# Designing an antibody Fv against a DUF4242 domain

The target is a bacterial DUF4242 domain-containing protein.

Target sequence: MSYTRVQVFEVPLSWSETMKMFRKTVEPSLNALKKQKVVSRWSSVQTGDHKGVCSGMVIAEFPNKAAMNKYLKTMAAIRDGIAADTGMQFWIYHGTVKASG

Starting Fv, numbered sequentially along each chain: VH: QVQLVQSGAEVKKPGSSVKVSCKASGGTRKNSLISWVRQAPGQGLEWMGWIIPTVGKPNYAQKFQGRVIITADESSNTAYMELNSLKSEDTAVYYCAKLGVYSDSEDDNAYPIALDIWGQGTMVTVSS VL: DIVLTQTPLSLPVSLGDQASISCRSSQSVLHSGGDFLYHWYLQKPGQSPKLLIYKASERASGVPDRFSGSGSGTDFTLKISRVEAEDLGVYFCSQITPSFVTTFGAGTKLELK

Structure prediction before any mutation:
Amino acid sequence: MSYTRVQVFEVPLSWSETMKMFRKTVEPSLNALKKQKVVSRWSSVQTGDHKGVCSGMVIAEFPNKAAMNKYLKTMAAIRDGIAADTGMQFWIYHGTVKASG
Amino acid sequence: QVQLVQSGAEVKKPGSSVKVSCKASGGTRKNSLISWVRQAPGQGLEWMGWIIPTVGKPNYAQKFQGRVIITADESSNTAYMELNSLKSEDTAVYYCAKLGVYSDSEDDNAYPIALDIWGQGTMVTVSS
Amino acid sequence: DIVLTQTPLSLPVSLGDQASISCRSSQSVLHSGGDFLYHWYLQKPGQSPKLLIYKASERASGVPDRFSGSGSGTDFTLKISRVEAEDLGVYFCSQITPSFVTTFGAGTKLELK
């Protein structure tokens, strides 16, 4: 069964600055994992920009939970570096897809 | 563990400027957010602003907007605080401090915690 | 603008006493999914501030268990179960917003009677 992970984030950067960082540090690895079929698809969603704090989501889909675990191992250093450099806060939600359209 | 080392004490005349440096060394995370905080003799702590070195964009406390310039050189892991148009009231110890971040290996969560590592402070004396 | 009010401003003690320091925020700081709002620092004479308690109740590395923090919303307390000579100095509460705007209380001087 397919598996979904949602990373909700907040950081005191503009959306433009956040996307510049994402395209430099995250997107290349996401696209490599998609080519390897570890990640089925991904999207980056802006959910707000309020008082200089950008908020959004990175949504990723996987063939199964094992693929998500491989993604986590690959991306761990990147995620930890972004948090350490910027103070970006993450909230993580994940689960098995039970219904889809 | 990261250490923050600041430039030496300075004596300045009113109307001049001062630029204090803060170099991160040791450890693996040397480009974290740096805040600047000052303390006048016998007084409390006063936040001045921060910078995220990897982005290069500062944020200033409203009291200091227009007088303070905070910059960073990512390649040397050094942040700078410049305070212009100095007055005797600017006599203080100036600290840099880095934002600590918690990373949870079990839940993959991460979040900022507090200013966890502080520089040794730089005394700036403004006198005629 | 957030104001942190510490009480008392001066706390004379004998060694071995229990000490309690209060910090009140003028408004609750909104946070998303976490509680990183309130912190305590100790500044000993001639030294930089050192992080003592973060997230209201978590001890920083190397901080003895005689220090404890508690509270929520706008009311926060730091307790020292048995004051030692090395605990003397000025205690600051602090609040950090989601945009990392930082506020400090005025400080509480813990000193010998």

All structures here are modelled, and whether a mutation helps, harms or preserves binding is computed rather than measured.

## 1. VH D107T + VH A110Y + VL H31D

Problem: How do two CDR-H3 mutations and one in CDR-L1 affect the starting design?

Solution: The variant is predicted to be strongly beneficial and becomes the incumbent. VH Ala110 already pairs its backbone with target strand residue Phe90. Tyrosine keeps that pairing, packs against helix residues Asp80 and Ala83, and hydrogen-bonds to Asp80, plausibly bridging strand and helix. VL Asp31 adds a hydrogen bond to target Gln89, while VH position 107 still only grazes Ile92. No mutation can be credited alone.

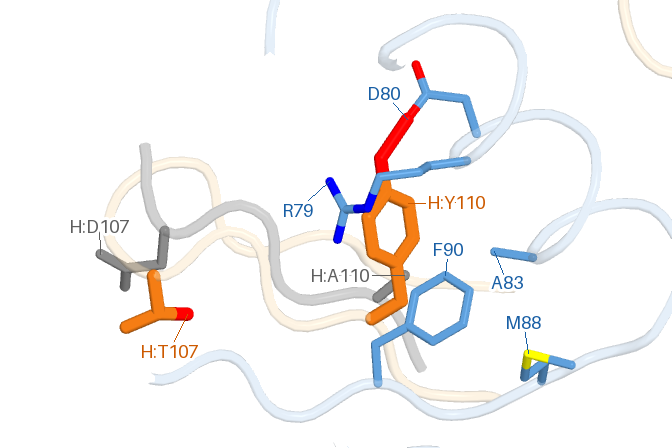
VH A110Y + VH D107T near target Asp80, Ala83 and Phe90, with old side chains gray, new ones orange and target residues blue. Only one of the repeated predictions is pictured each time, with dashes for its possible hydrogen bonds; the discussion ignores those that don't recur across predictions.

## 2. VH R29Q + VH N109R + VL F100L

Problem: What happens when an arginine leaves CDR-H1, another enters CDR-H3, and a CDR-L3 ring becomes leucine?

Solution: The variant is inferior by the score and is dropped. VH Gln29 loses arginine's contact with target Asp80, VH Arg109 loses asparagine's hydrogen bond to the Ile92 backbone, and VL Leu100 reaches Pro12 but no longer Gly87. Any of these losses could matter.

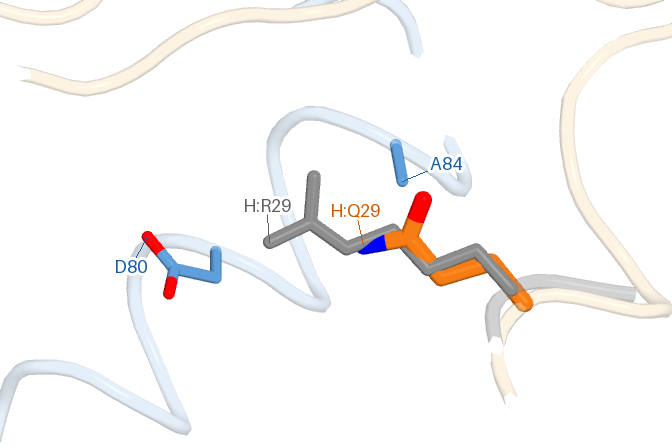
VH R29Q beside target Asp80 and Ala84.

## 3. VH Y110L + VL S32R + VL G33Y

Problem: How does leucine at VH 110 fare alongside two larger CDR-L1 residues?

Solution: The combination is predicted to be strongly deleterious, so the incumbent stays. VH Leu110 keeps the pairing with target Phe90 but has no polar group for Asp80. VL Arg32 forms a salt bridge with target Glu10 and VL Tyr33 packs against Trp91, yet these gains do not rescue the variant. Losing the Asp80 contact is a plausible cause.

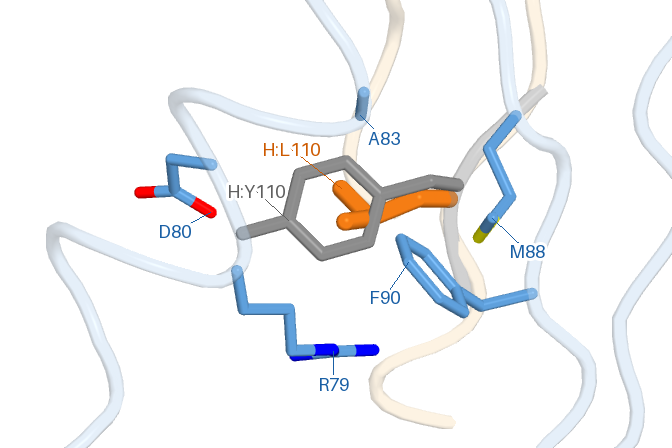
VH Y110L among target Arg79, Asp80, Ala83 and Phe90.

## 4. VH L99H + VH Y110S + VL D31T

Problem: What follows from serine at VH 110, with further mutations in CDR-H3 and CDR-L1?

Solution: By the score, this variant is far inferior and is discarded. VH Ser110 holds target Phe90 but falls short of Asp80 and Ala83, suggesting that a hydroxyl needs the ring's reach. VL Thr31 trades the Gln89 hydrogen bond for packing against Trp91, and VH His99 loses a faint touch on Gly87, so the blame may be shared.

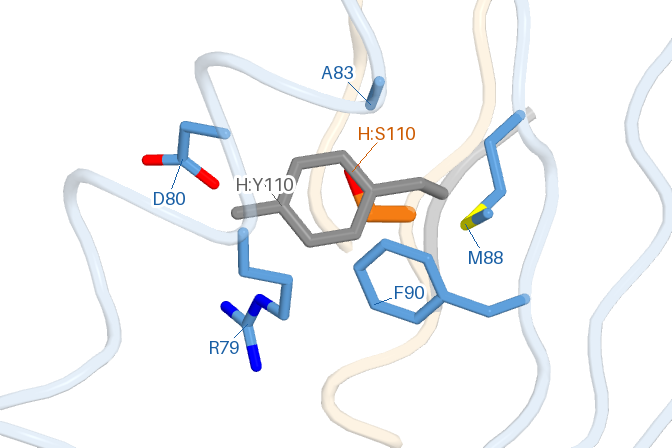
VH Y110S near target Asp80, Ala83 and Phe90.

## 5. VH S32Y + VH Y111F + VL F100L

Problem: What comes of rearranging aromatic residues across three loops?

Solution: A deleterious effect is predicted, and the incumbent stands. VH Tyr32 loses serine's hydrogen bond to the target Ala84 backbone, and VL Leu100 again gives up Gly87. VH Phe111 adds contact with Trp91, apparently without compensating.

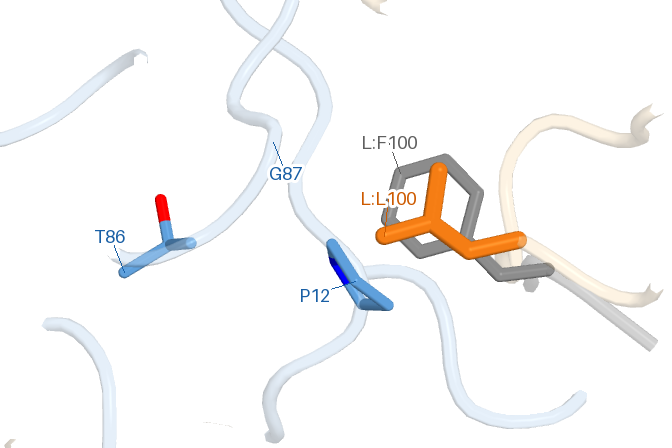
VL F100L near target Pro12, Thr86 and Gly87.

## 6. VH K30N + VH L33V + VH S103R

Problem: What do two CDR-H1 mutations and a CDR-H3 arginine do?

Solution: Superior by the score, this variant becomes the incumbent. VH Val33 packs against target Thr86, replacing leucine's backbone hydrogen bond with Asp85. VH Arg29 shifts from Asp80 and Ala84 to Gly81 and forms a salt bridge with Asp85. VH Asn30 makes no steady contact, and VH Arg103 merely brushes Asp80. CDR-H1 may sit better on this acidic helix, although the salt bridge also appears in the inferior variant 5.

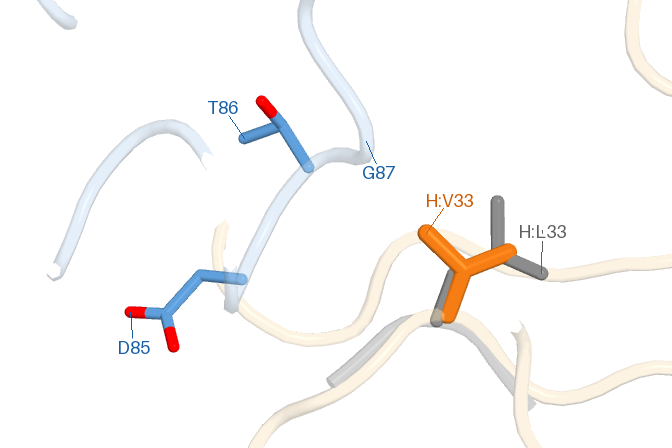
VH L33V beside target Asp85, Thr86 and Gly87.

## 7. VH T54S + VH V55I

Problem: Does it matter if one CDR-H2 residue shrinks and its neighbor grows?

Solution: The pair is predicted to be neutral and is not kept. VH Ser54 loosens threonine's packing against target Asp85, while VH Ile55 keeps Leu13 and reaches Met21. The effects may cancel, or both may be small.

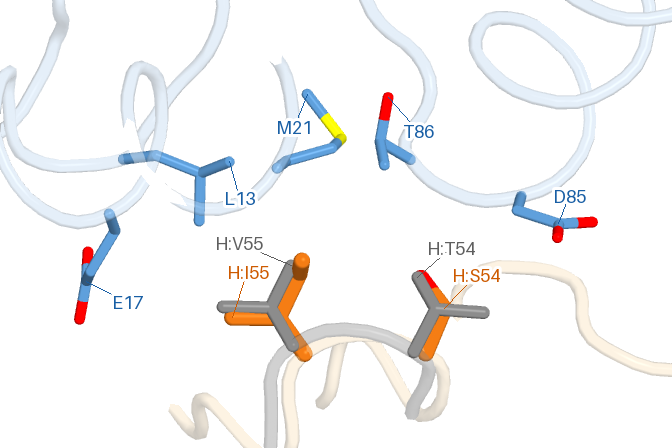
VH T54S + VH V55I near target Leu13, Met21 and Asp85.

## 8. VH P112V + VL G34R

Problem: What results from replacing a CDR-H3 proline and a CDR-L1 glycine?

Solution: The variant is predicted to be beneficial and takes over as incumbent. VH Val112 keeps proline's packing against target Gln89, adds Gly87, and hydrogen-bonds to Gln89 through its backbone. Proline lacks a backbone NH, which may explain the new bond. VL Arg34 packs against target Trp91, where glycine made no steady contact.

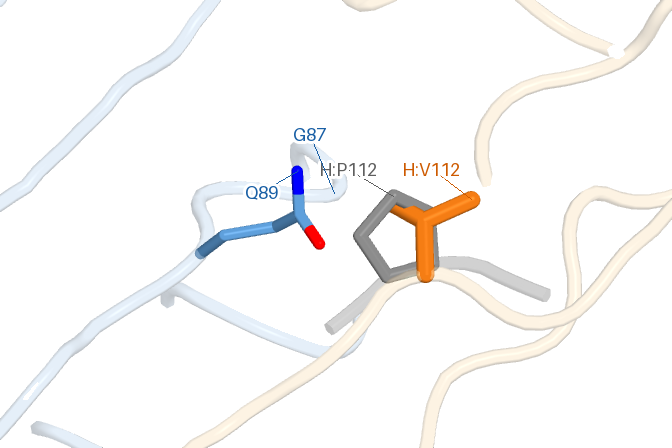
VH P112V beside target Gly87 and Gln89.

## 9. VH T54M + VL P98R

Problem: How do longer side chains in CDR-H2 and CDR-L3 compare?

Solution: The score is about level, so the incumbent remains. VH Met54 extends from target Asp85 to Met21 and Thr86. VL Arg98 exchanges proline's contact with Val53 for a salt bridge with Glu10. The added contacts bring no evident advantage, perhaps because ordering flexible side chains has a cost.

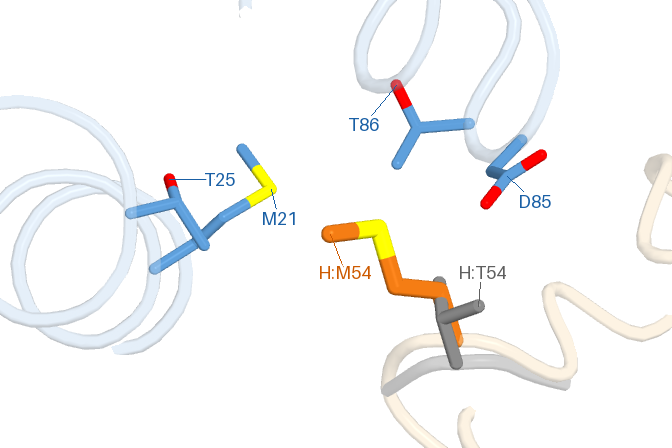
VH T54M near target Met21, Asp85 and Thr86.

## 10. VL G33N + VL R34N + VL F100L

Problem: What is the effect of two CDR-L1 asparagines with leucine in CDR-L3?

Solution: This set is predicted to be deleterious and is dropped. Packing against target Trp91 passes from VL position 34 to Asn33. VL Leu100 keeps Pro12 but loses Thr86 and Gly87. All three variants carrying VL F100L fall behind, suggesting that phenylalanine's broad ring covers this patch better, though the mutation is never tested alone.

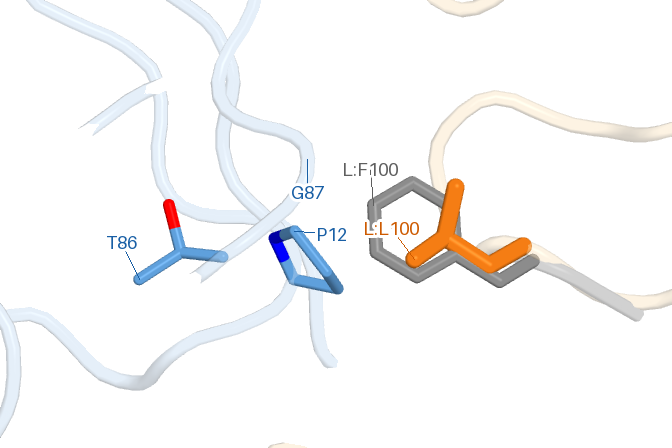
VL F100L with target Pro12, Thr86 and Gly87.

## 11. VH N31K + VH S32Y + VL R34G

Problem: What if CDR-H1 grows bulkier while VL 34 returns to glycine?

Solution: The predicted effect is neutral, leaving the incumbent in place. Both VH positions only skim the target helix around Ala84 and Asp85, before and after. VL Gly34 loses Trp91, but VL Ser32 picks it up and hydrogen-bonds to Glu10. VL Arg34 therefore looks replaceable.

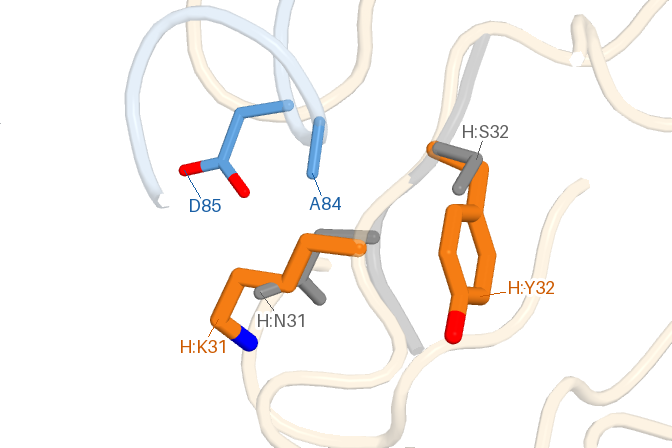
VH N31K + VH S32Y near target Ala84 and Asp85.

## 12. VH N31K + VL P98R

Problem: What does added positive charge in both chains do?

Solution: Neither superior nor inferior by the score, the variant is set aside. VH Lys31, like asparagine, only grazes target Asp85. VL Arg98 forms the Glu10 salt bridge and this time retains Val53. The bridge again brings no evident gain, possibly because burying charges costs hydration.

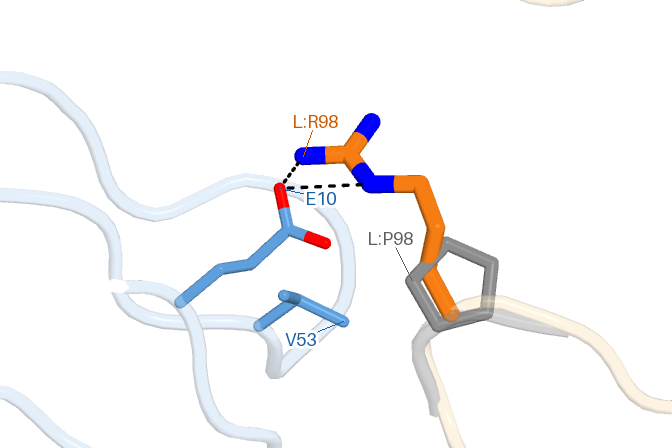
VL P98R beside target Glu10 and Val53.

## 13. VH T54D + VH Y110W + VH V112M

Problem: How do two larger CDR-H3 residues fare with an aspartate in CDR-H2?

Solution: Together they are predicted to be neutral and are not carried forward. VH Trp110 loses target Arg79 but preserves the Asp80 hydrogen bond and the Ala83 and Phe90 contacts; its ring NH can plausibly replace tyrosine's hydroxyl. VH Met112 loses Gly87 but keeps the backbone bond to Gln89. VH Asp54 puts a like charge near target Asp85, a possible penalty that cannot be separated out.

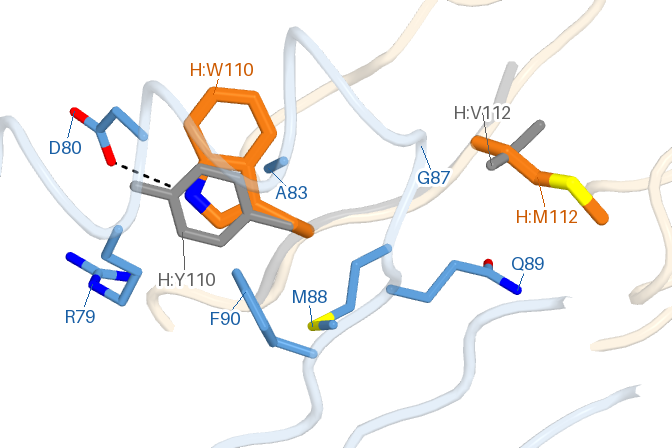
VH Y110W + VH V112M near target Asp80, Ala83, Gln89 and Phe90.

## 14. VH N31P + VH Y110W + VH Y111F

Problem: What happens when that tryptophan accompanies a neighboring phenylalanine and a CDR-H1 proline?

Solution: The result is inferior by the score and is discarded. VH Trp110 makes the same contacts as in variant 13, so suspicion falls on its companions. VH Pro31 only brushes target Ala84 but may reshape CDR-H1, as VH Val33 loses Thr86 and VH Arg29 loses Gly81. VH Phe111 packs more closely against Trp91, yet both variants containing it fall behind.

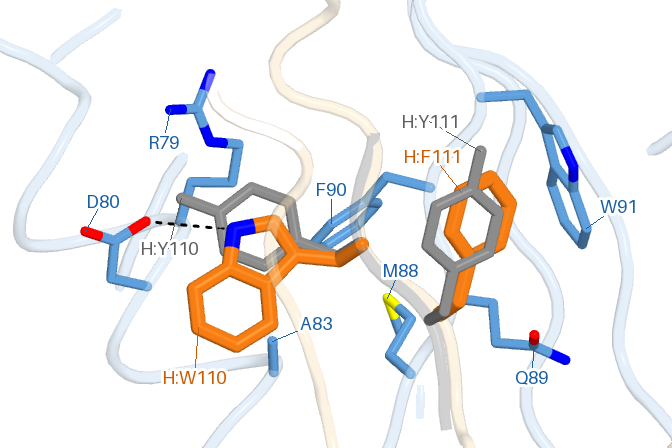
VH Y110W + VH Y111F near target Asp80, Phe90 and Trp91.

## What the predictions favor

The best design is variant 8, which carries forward the mutations of variants 1 and 6. It is far superior to the start by the score, and its interface is predicted with confidence.

Final Fv: VH: QVQLVQSGAEVKKPGSSVKVSCKASGGTRNNSVISWVRQAPGQGLEWMGWIIPTVGKPNYAQKFQGRVIITADESSNTAYMELNSLKSEDTAVYYCAKLGVYRDSETDNYYVIALDIWGQGTMVTVSS VL: DIVLTQTPLSLPVSLGDQASISCRSSQSVLDSGRDFLYHWYLQKPGQSPKLLIYKASERASGVPDRFSGSGSGTDFTLKISRVEAEDLGVYFCSQITPSFVTTFGAGTKLELK

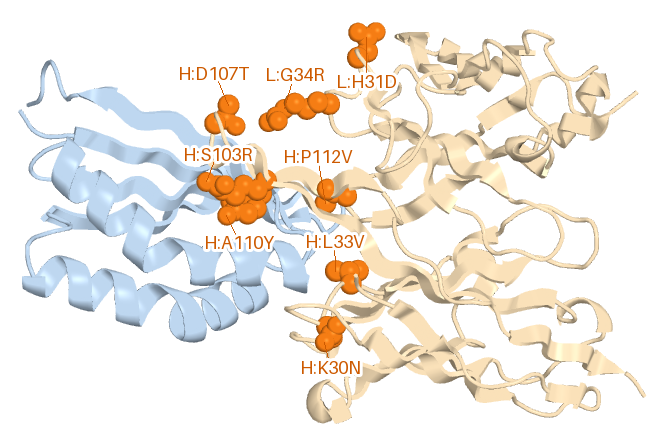
The final complex, with the target pale blue, the binder pale orange and side chains that differ from the start as orange spheres.

The predictions favor a CDR-H3 that grips both the target's strand and its helix. VH 110 suits a large aromatic hydrogen-bond donor, tyrosine or apparently tryptophan, spanning target Phe90, Ala83 and Asp80. VH 112 suits a nonpolar residue other than proline, bonding to Gln89 through its backbone.

Around these, the models favor VL Phe100 across target Pro12, Thr86 and Gly87, compact VH Val33 against Thr86, and VH Asn109 bonded to the Ile92 backbone. Hydrophobic VH Trp50, Ile52 and Val55 cover target Pro12 and Leu13, while VH Arg29, Lys57 and Asp108 pair with Asp85, Glu17 and Arg79, respectively.

VH 54 appears tolerant, and a salt bridge to target Glu10 shows no predicted benefit. Although every mutation is tested in combination, the predictions argue against leucine or serine at VH 110 and leucine at VL 100, and more tentatively against phenylalanine at VH 111 and proline at VH 31.